Recognition of Ribonuclease VapC by a Minibinder

A binder at this site on bacterial ribonuclease VapC had to meet two kinds of chemistry at once. The target's helices presented aromatic and aliphatic side chains, which favor burial, close to charged and amide groups, which need water or a polar partner. The starting design, an 83-residue minibinder, approached this mixed surface with its first helix and nearby loops. All structures and binding effects described here were computed, not measured.

Target sequence: MFTIDASVWVNSFDQREPGHQQSRQLLERLAQGSFPVCLPYLVCVEVAGAVSRTRQNPAQAQAFIAAMRQLPNITFIPLDSALSEQASNLASQYGLRGADAVYAAVALEYGTTLISLDHEHLTRLVGIVPVQSPLTALQNLPAV

Starting binder sequence: QLKLENYSAIQRLYITAKIAGFRSLAKKLLANSDDDDDDDEDFDKVLEELFGDDFEDFFEEDQEEEKEEFIEELREIFREVRQ

Structure prediction before any mutation:
Amino acid sequence: MFTIDASVWVNSFDQREPGHQQSRQLLERLAQGSFPVCLPYLVCVEVAGAVSRTRQNPAQAQAFIAAMRQLPNITFIPLDSALSEQASNLASQYGLRGADAVYAAVALEYGTTLISLDHEHLTRLVGIVPVQSPLTALQNLPAV
Amino acid sequence: QLKLENYSAIQRLYITAKIAGFRSLAKKLLANSDDDDDDDEDFDKVLEELFGDDFEDFFEEDQEEEKEEFIEELREIFREVRQ
Repeated sequence: MFTIDASVWVNSFDQREPGHQQSRQLLERLAQGSFPVCLPYLVCVEVAGAVSRTRQNPAQAQAFIAAMRQLPNITFIPLDSALSEQASNLASQYGLRGADAVYAAVALEYGTTLISLDHEHLTRLVGIVPVQSPLTALQNLPAV
Repeated sequence: QLKLENYSAIQRLYITAKIAGFRSLAKKLLANSDDDDDDDEDFDKVLEELFGDDFEDFFEEDQEEEKEEFIEELREIFREVRQ
């Protein structure tokens, strides 16, 4: 079971970015194999902002996140009072930024591995939740 | 119309985003055009803006028919926006 942050989604969409093929291949494998993915709704906000900033195209950004919500293997997690409390406890305990704490809370609550290309996520969260790059996650997926 | 069954779920996600992006860019380009009726040149400008140099890499090597269908869908959208 996986949680995939905005860095991977944005990287998979931009063919000019380093690692694009691994990010796209991972997302394809997870969808094809119906591997469960749990995402906080926050990911949509982050993806929309990142796509809009790099593409200067709000319509493209909105269509991208709308299409993400249609993927059958994804469960979106609302930031309700229970998740907010868990995230705030993690943020205070480990000095996490708000987004980092929300991803960590989802990963702990649902028992997921966080997939990220974000250096801050990879360094700040490694001792708190399982964190992998897309390449490492591909290597650990069942071959058959 | 695109035959969606020929695309993976992730390809459909990218195609949906690119179609919306194309329509938006076409509207901007045609709104700024000073009575230029060269549709092929305007279409190529929007396509380049949306994909840059990466259009050939968007499709797999065995997806030539899918590539042609997608281009035709974008041309139809472009004609709709011009009207």

1. A9P, Q11L and T16I on the target: a predicted improvement. In the binder's first helix, Ala9 had only grazed the target, whereas Pro9 packed against the target's Ala31 and Gln32. Leu11 gained a backbone hydrogen bond to the target's Glu28, and Ile16 kept threonine's contact with the target's Ala67. Proline often suits the start of a helix, and isoleucine suits a nonpolar neighbor, but no swap could be credited alone. All three entered the working design.

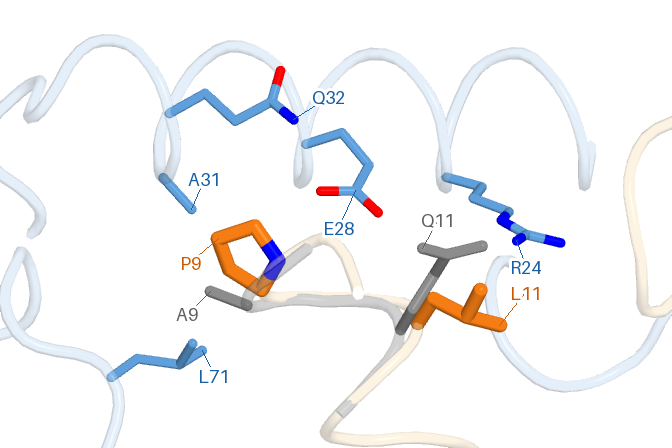
A9P and Q11L near the target's Glu28, Ala31 and Gln32, with old side chains gray, new ones orange and target residues blue. In every panel, a dashed line is a polar contact in that particular model; the text follows the consensus of the predictions, so the two can differ.

2. The L13Y variant showed greatly reduced predicted binding. The binder's Leu13 had packed against the target's Phe64, Ala67, Met68 and Leu71; with tyrosine, no reliable complex could be modelled. A rigid ring ending in a hydroxyl presumably fitted this nonpolar patch poorly. Leucine stayed.

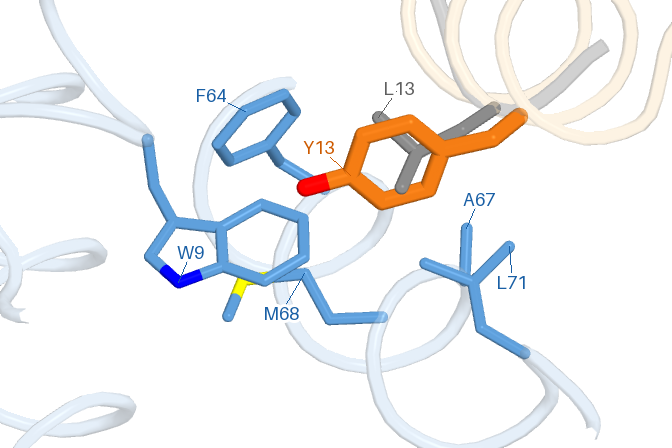
L13Y beside the target's Phe64, Ala67, Met68 and Leu71.

3. The variant with I16N, L50I and D57W was predicted to bind less tightly than the working design. Asn16 gave up isoleucine's packing on the target's Ala67, while position 50, in the binder's second helix, remained marginal. In the binder's loop, Trp57 settled against the target's Arg24, but the binder's Tyr14 and Lys18 lost hydrogen bonds to the target's Ser12 backbone and Gln60, respectively. Lost nonpolar contact at position 16 was one plausible cost, and the set was dropped.

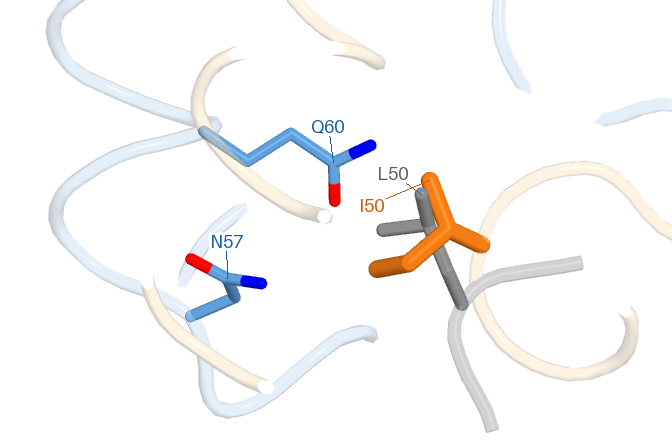
L50I near the target's Asn57 and Gln60.

4. Relative to the working design, L13W with K18W was expected to bind far worse. Trp13 kept leucine's partners, reached the target's Trp9 and hydrogen-bonded to the backbone of its Phe64. Trp18 still packed on the target's Phe13 but lacked lysine's hydrogen bond to the target's Gln60. The added contacts thus brought no net benefit. Excess bulk at position 13 would agree with round 2, although either swap could have been responsible. Neither was kept.

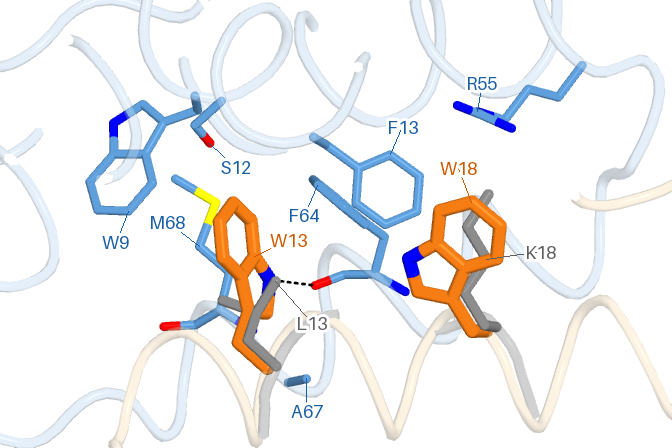
L13W and K18W with the target's Trp9, Phe13, Arg55 and Phe64.

5. I10L and G21S on the target: a large predicted impairment. The binder's Ile10 had packed on the target's Leu27, Glu28 and Leu71, and the backbone of its Gly21 had hydrogen-bonded to the target's Asn57. The variant had no dependable placement and was discarded. Altered branching at position 10 or a side chain at position 21 might have spoiled a close fit.

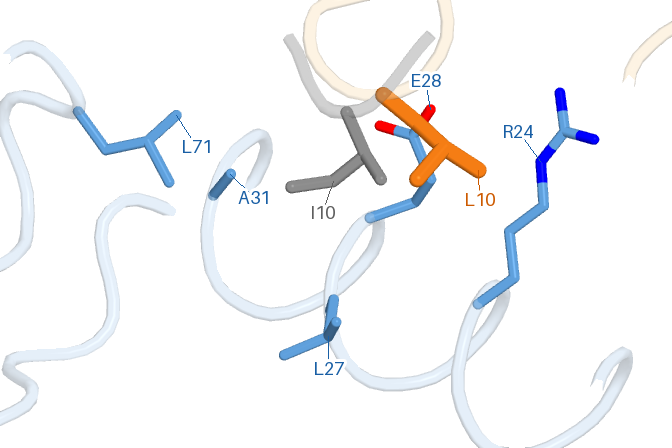
I10L laid onto the earlier design's pose, near the target's Leu27, Glu28 and Leu71.

6. The variant with I10S and F58H showed sharply reduced predicted binding. It too could not be placed with confidence, and was rejected. A small, polar serine would be a poor substitute for isoleucine against the target's Leu27 and Leu71. However, the binder's loop residue Phe58, whose backbone had hydrogen-bonded to the target's Arg24, changed at the same time.

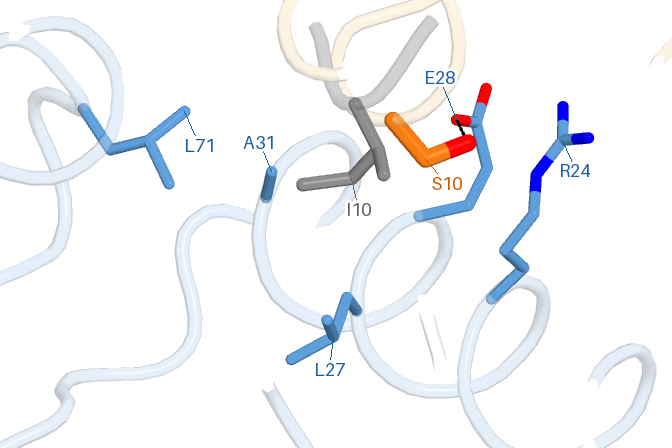
I10S beside the target's Leu27, Glu28 and Leu71.

7. The variant with S8A, L11E and A17E was predicted to bind much less tightly. No trustworthy pose emerged, but each swap carried a conceivable penalty. Ala8 lacked the hydroxyl of a serine that had hydrogen-bonded to the target's Glu28, and Glu11 would bring like charge toward that same residue. Glu17 put a carboxylate where alanine had packed on the target's Phe13 and Phe64. None was retained.

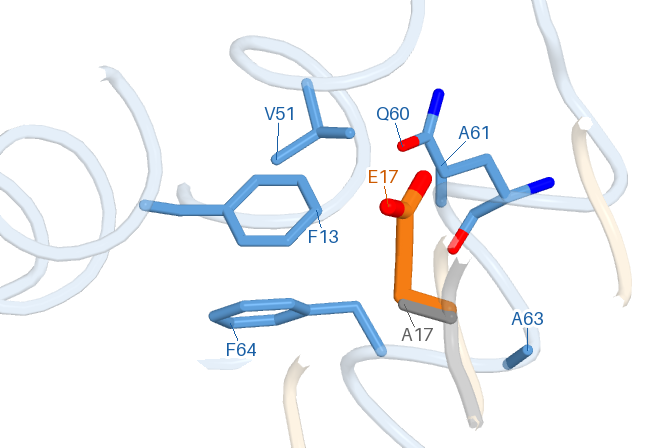
A17E laid onto the earlier design's pose, near the target's Phe13, Gln60 and Phe64.

8. Against the working design, L13V with F58Y was expected to bind about the same. The shorter Val13 lost the target's Met68 but still reached its Phe64, Ala67 and Leu71. Tyr58 kept the backbone bond to the target's Arg24, packed on its Gln15 and hydrogen-bonded to its Phe13 backbone. Either both swaps were mild or their effects cancelled. The working design was left unchanged.

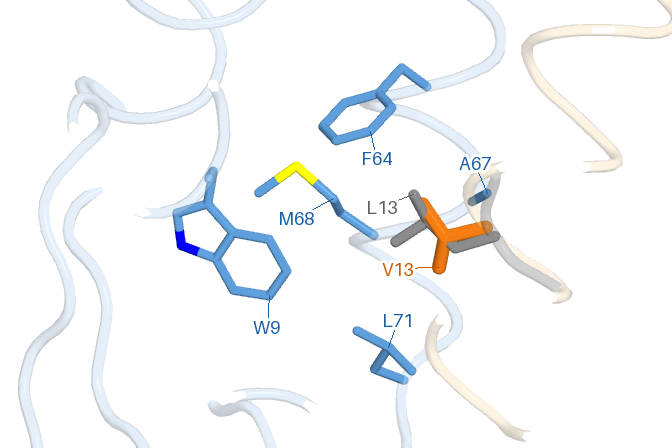
L13V beside the target's Phe64, Ala67, Met68 and Leu71.

9. K18Y and D54E on the target: a computed improvement. The binder's Lys18 had hydrogen-bonded to the target's Gln60 but held a positive charge near its Arg55. Tyr18 removed that repulsion, packed on and hydrogen-bonded to Arg55, and stayed against the target's Phe13. In the binder's loop, Glu54 preserved aspartate's salt bridges to the target's Arg16 and Arg55 and added a hydrogen bond to its Gln15 backbone, though it remained near the target's like-charged Asp14. Charge relief, longer reach or both may have helped, and both swaps were carried forward.

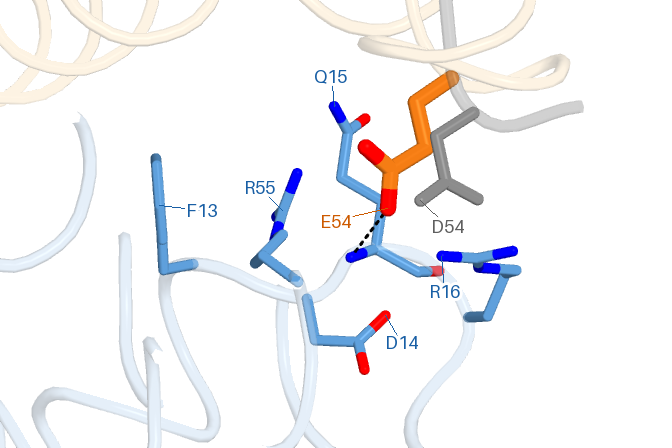
D54E among the target's Asp14, Gln15, Arg16 and Arg55.

10. The variant with L11Q, G21Q and L50H showed far weaker predicted binding. Gln11 lost the backbone bond to the target's Glu28, and His50 made no lasting contact. Gln21 packed on and hydrogen-bonded to the target's Gln60, replacing glycine's backbone bond to its Asn57, while the binder's Tyr18 lost its bond to the target's Arg55. Together these changes suggested a shifted helix, and the swaps were set aside.

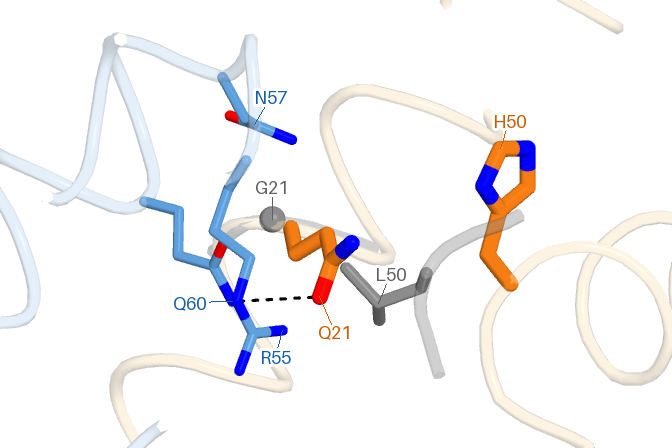
G21Q and L50H near the target's Arg55, Asn57 and Gln60.

11. The Y14F variant was predicted to bind about as tightly as the working design. Removing the hydroxyl from the binder's Tyr14 abolished its hydrogen bonds to the target's Ser12, but the ring still packed on the target's Ser12, Phe13, Arg24 and Phe64. The bonds apparently added little, perhaps because they only repaid the cost of taking the hydroxyl out of water. Tyrosine remained.

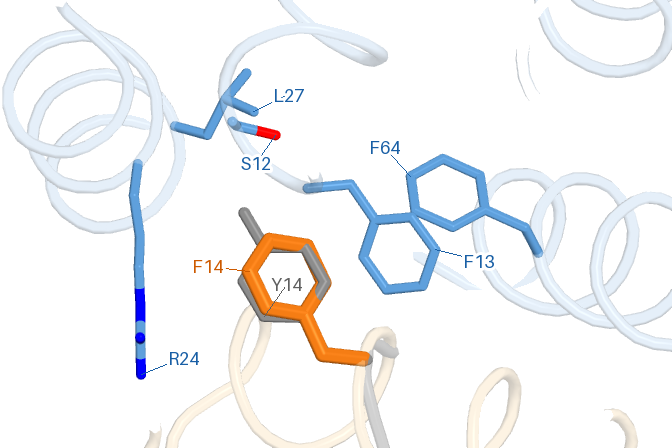
Y14F among the target's Ser12, Phe13, Arg24 and Phe64.

12. Compared with the working design, Y18F was expected to bind about equally well. The binder's Phe18 packed on the target's Phe13 but no longer engaged its Arg55. The tyrosine's hydrogen bond therefore seemed dispensable, and was an unlikely explanation for the gain in round 9. Tyr18 was retained.

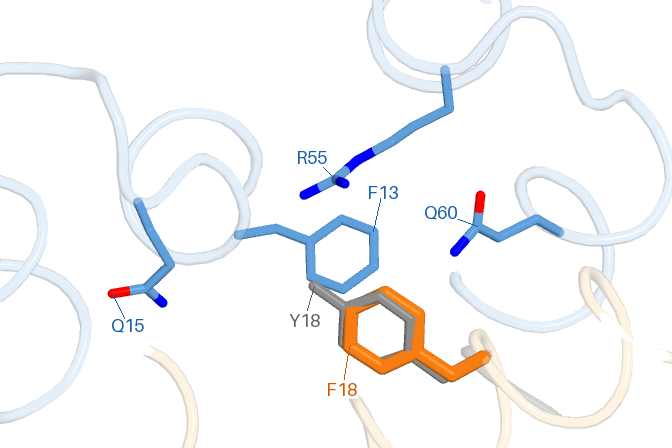
Y18F near the target's Phe13 and Arg55.

13. Y14P on the target: a severe predicted impairment. Of the tyrosine's partners, Pro14 kept only the target's Phe13. The binder's Pro9 also left the target's Ala31, and its Phe58 lost the backbone bond to the target's Arg24. Read with round 11, this pointed to the importance of the ring, although proline could also have distorted the helix, since it cannot donate a backbone hydrogen bond. The swap was rejected.

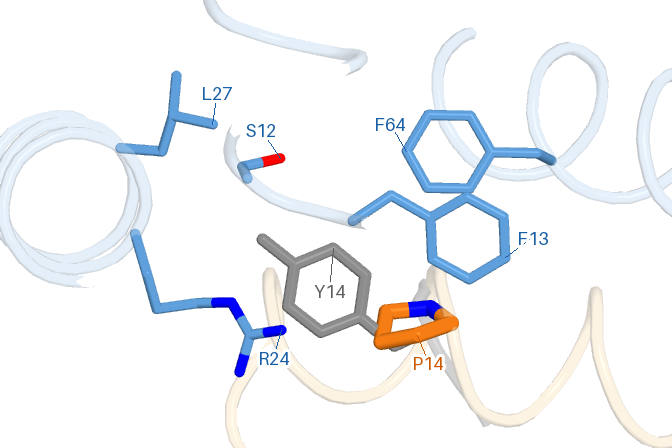
Y14P among the target's Ser12, Phe13, Arg24 and Phe64.

14. The variant with L11M and Y14P showed reduced predicted binding. Pro14 again packed only on the target's Phe13, and Met11 merely brushed the target's Arg24 and Glu28, without leucine's backbone bond. The loss was smaller than with Y14P alone, which the contacts did not explain. Neither swap was adopted.

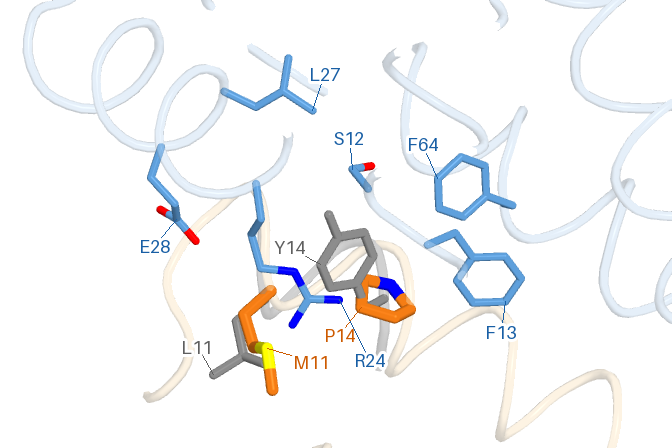
Y14P and L11M near the target's Phe13, Arg24, Glu28 and Phe64.

15. The variant with P9G, A17S and D57E was predicted to bind less tightly. Gly9 lost proline's packing on the target's Ala31 and Gln32, and the binder's Leu11 lost its bond to the target's Glu28. Ser17 kept alanine's aromatic neighbors and added a hydrogen bond to the target's Gln60 backbone, while Glu57 stayed peripheral. A looser start to the helix may have outweighed the new bond. The set was dropped.

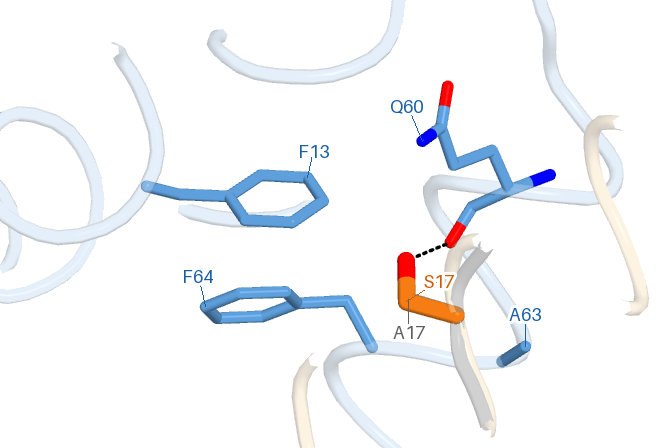
A17S beside the target's Phe13, Gln60 and Phe64.

16. Relative to the working design, F58L was expected to bind better. Like phenylalanine, the binder's Leu58 hydrogen-bonded to the target's Arg24 through its backbone, and the only other change noted was that the binder's Ile10 left the target's Ala31. The contacts did not account for the gain, but this single swap earned it, and Leu58 joined the working design.

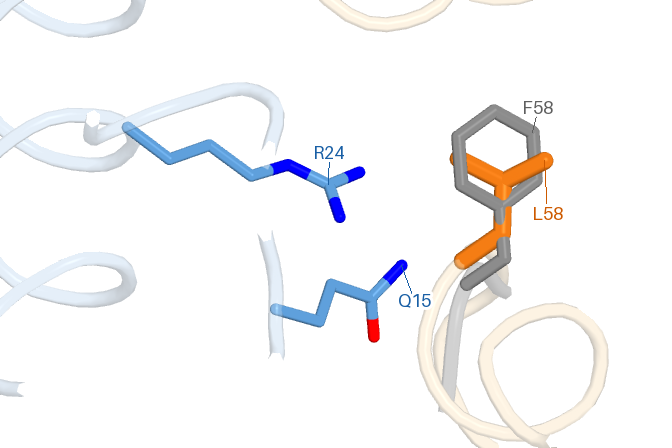
F58L near the target's Gln15 and Arg24.

17. G21P and D57F on the target: a large predicted impairment. Pro21 packed on the target's Gln60 but lacked glycine's backbone bond to its Asn57. The binder's Phe57 packed on the target's Gln15, which aspartate had hardly reached. As in rounds 5 and 10, replacing Gly21 accompanied a heavy loss, suggesting a need for close backbone approach, although that position never changed alone. Both swaps were discarded.

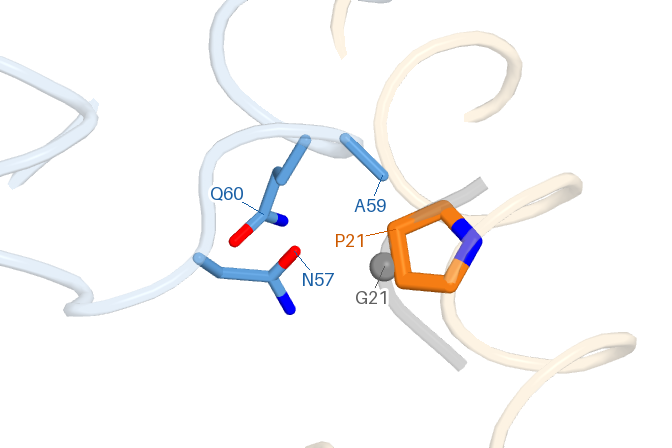
G21P near the target's Asn57, Ala59 and Gln60.

The best design was that of round 16, carrying A9P, Q11L, T16I, K18Y, D54E and F58L. It was predicted to bind far better than the starting design, and its interface was modelled with confidence.

Final binder sequence: QLKLENYSPILRLYIIAYIAGFRSLAKKLLANSDDDDDDDEDFDKVLEELFGDEFEDLFEEDQEEEKEEFIEELREIFREVRQ

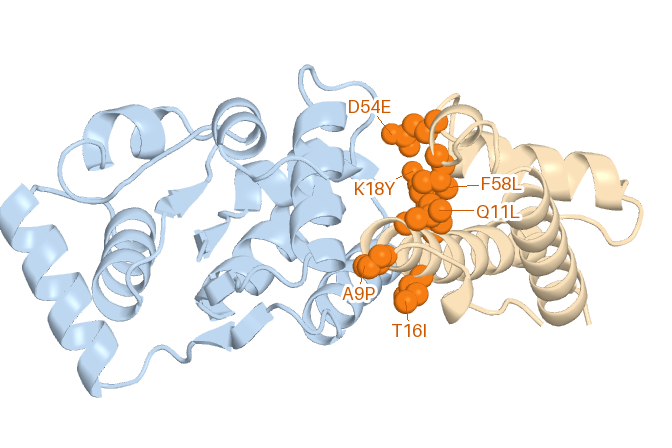
The final complex, with the target pale blue, the binder pale orange and side chains that differ from the start shown as orange spheres.

The predictions favored a binder whose first helix laid compact nonpolar side chains against the target: Pro9 on Ala31 and Gln32, Ile10 on Leu27 and Leu71, Leu13 on the patch around Phe64 and Met68, Ile16 on Ala67, and Ala17 on Phe64. Binder positions 14 and 18 suited tyrosine or phenylalanine, with both rings against the target's Phe13 and their hydroxyls optional. Polar contacts framed this core. The binder's Ser8 and the backbones of its residues 10 and 11 met the target's Glu28, its Gly21 backbone met the target's Asn57, and its Glu54 met the target's Gln15 and Arg55. At binder position 58, whose backbone held the target's Arg24, leucine was preferred to phenylalanine.

The clearest things to avoid in the binder were tyrosine at position 13 and proline at position 14. On evidence from combined swaps only, the predictions also disfavored tryptophan at position 13, replacing Ile10 or Gly21, polar side chains at positions 16 and 17, and like charges facing the target's Glu28 or Arg55.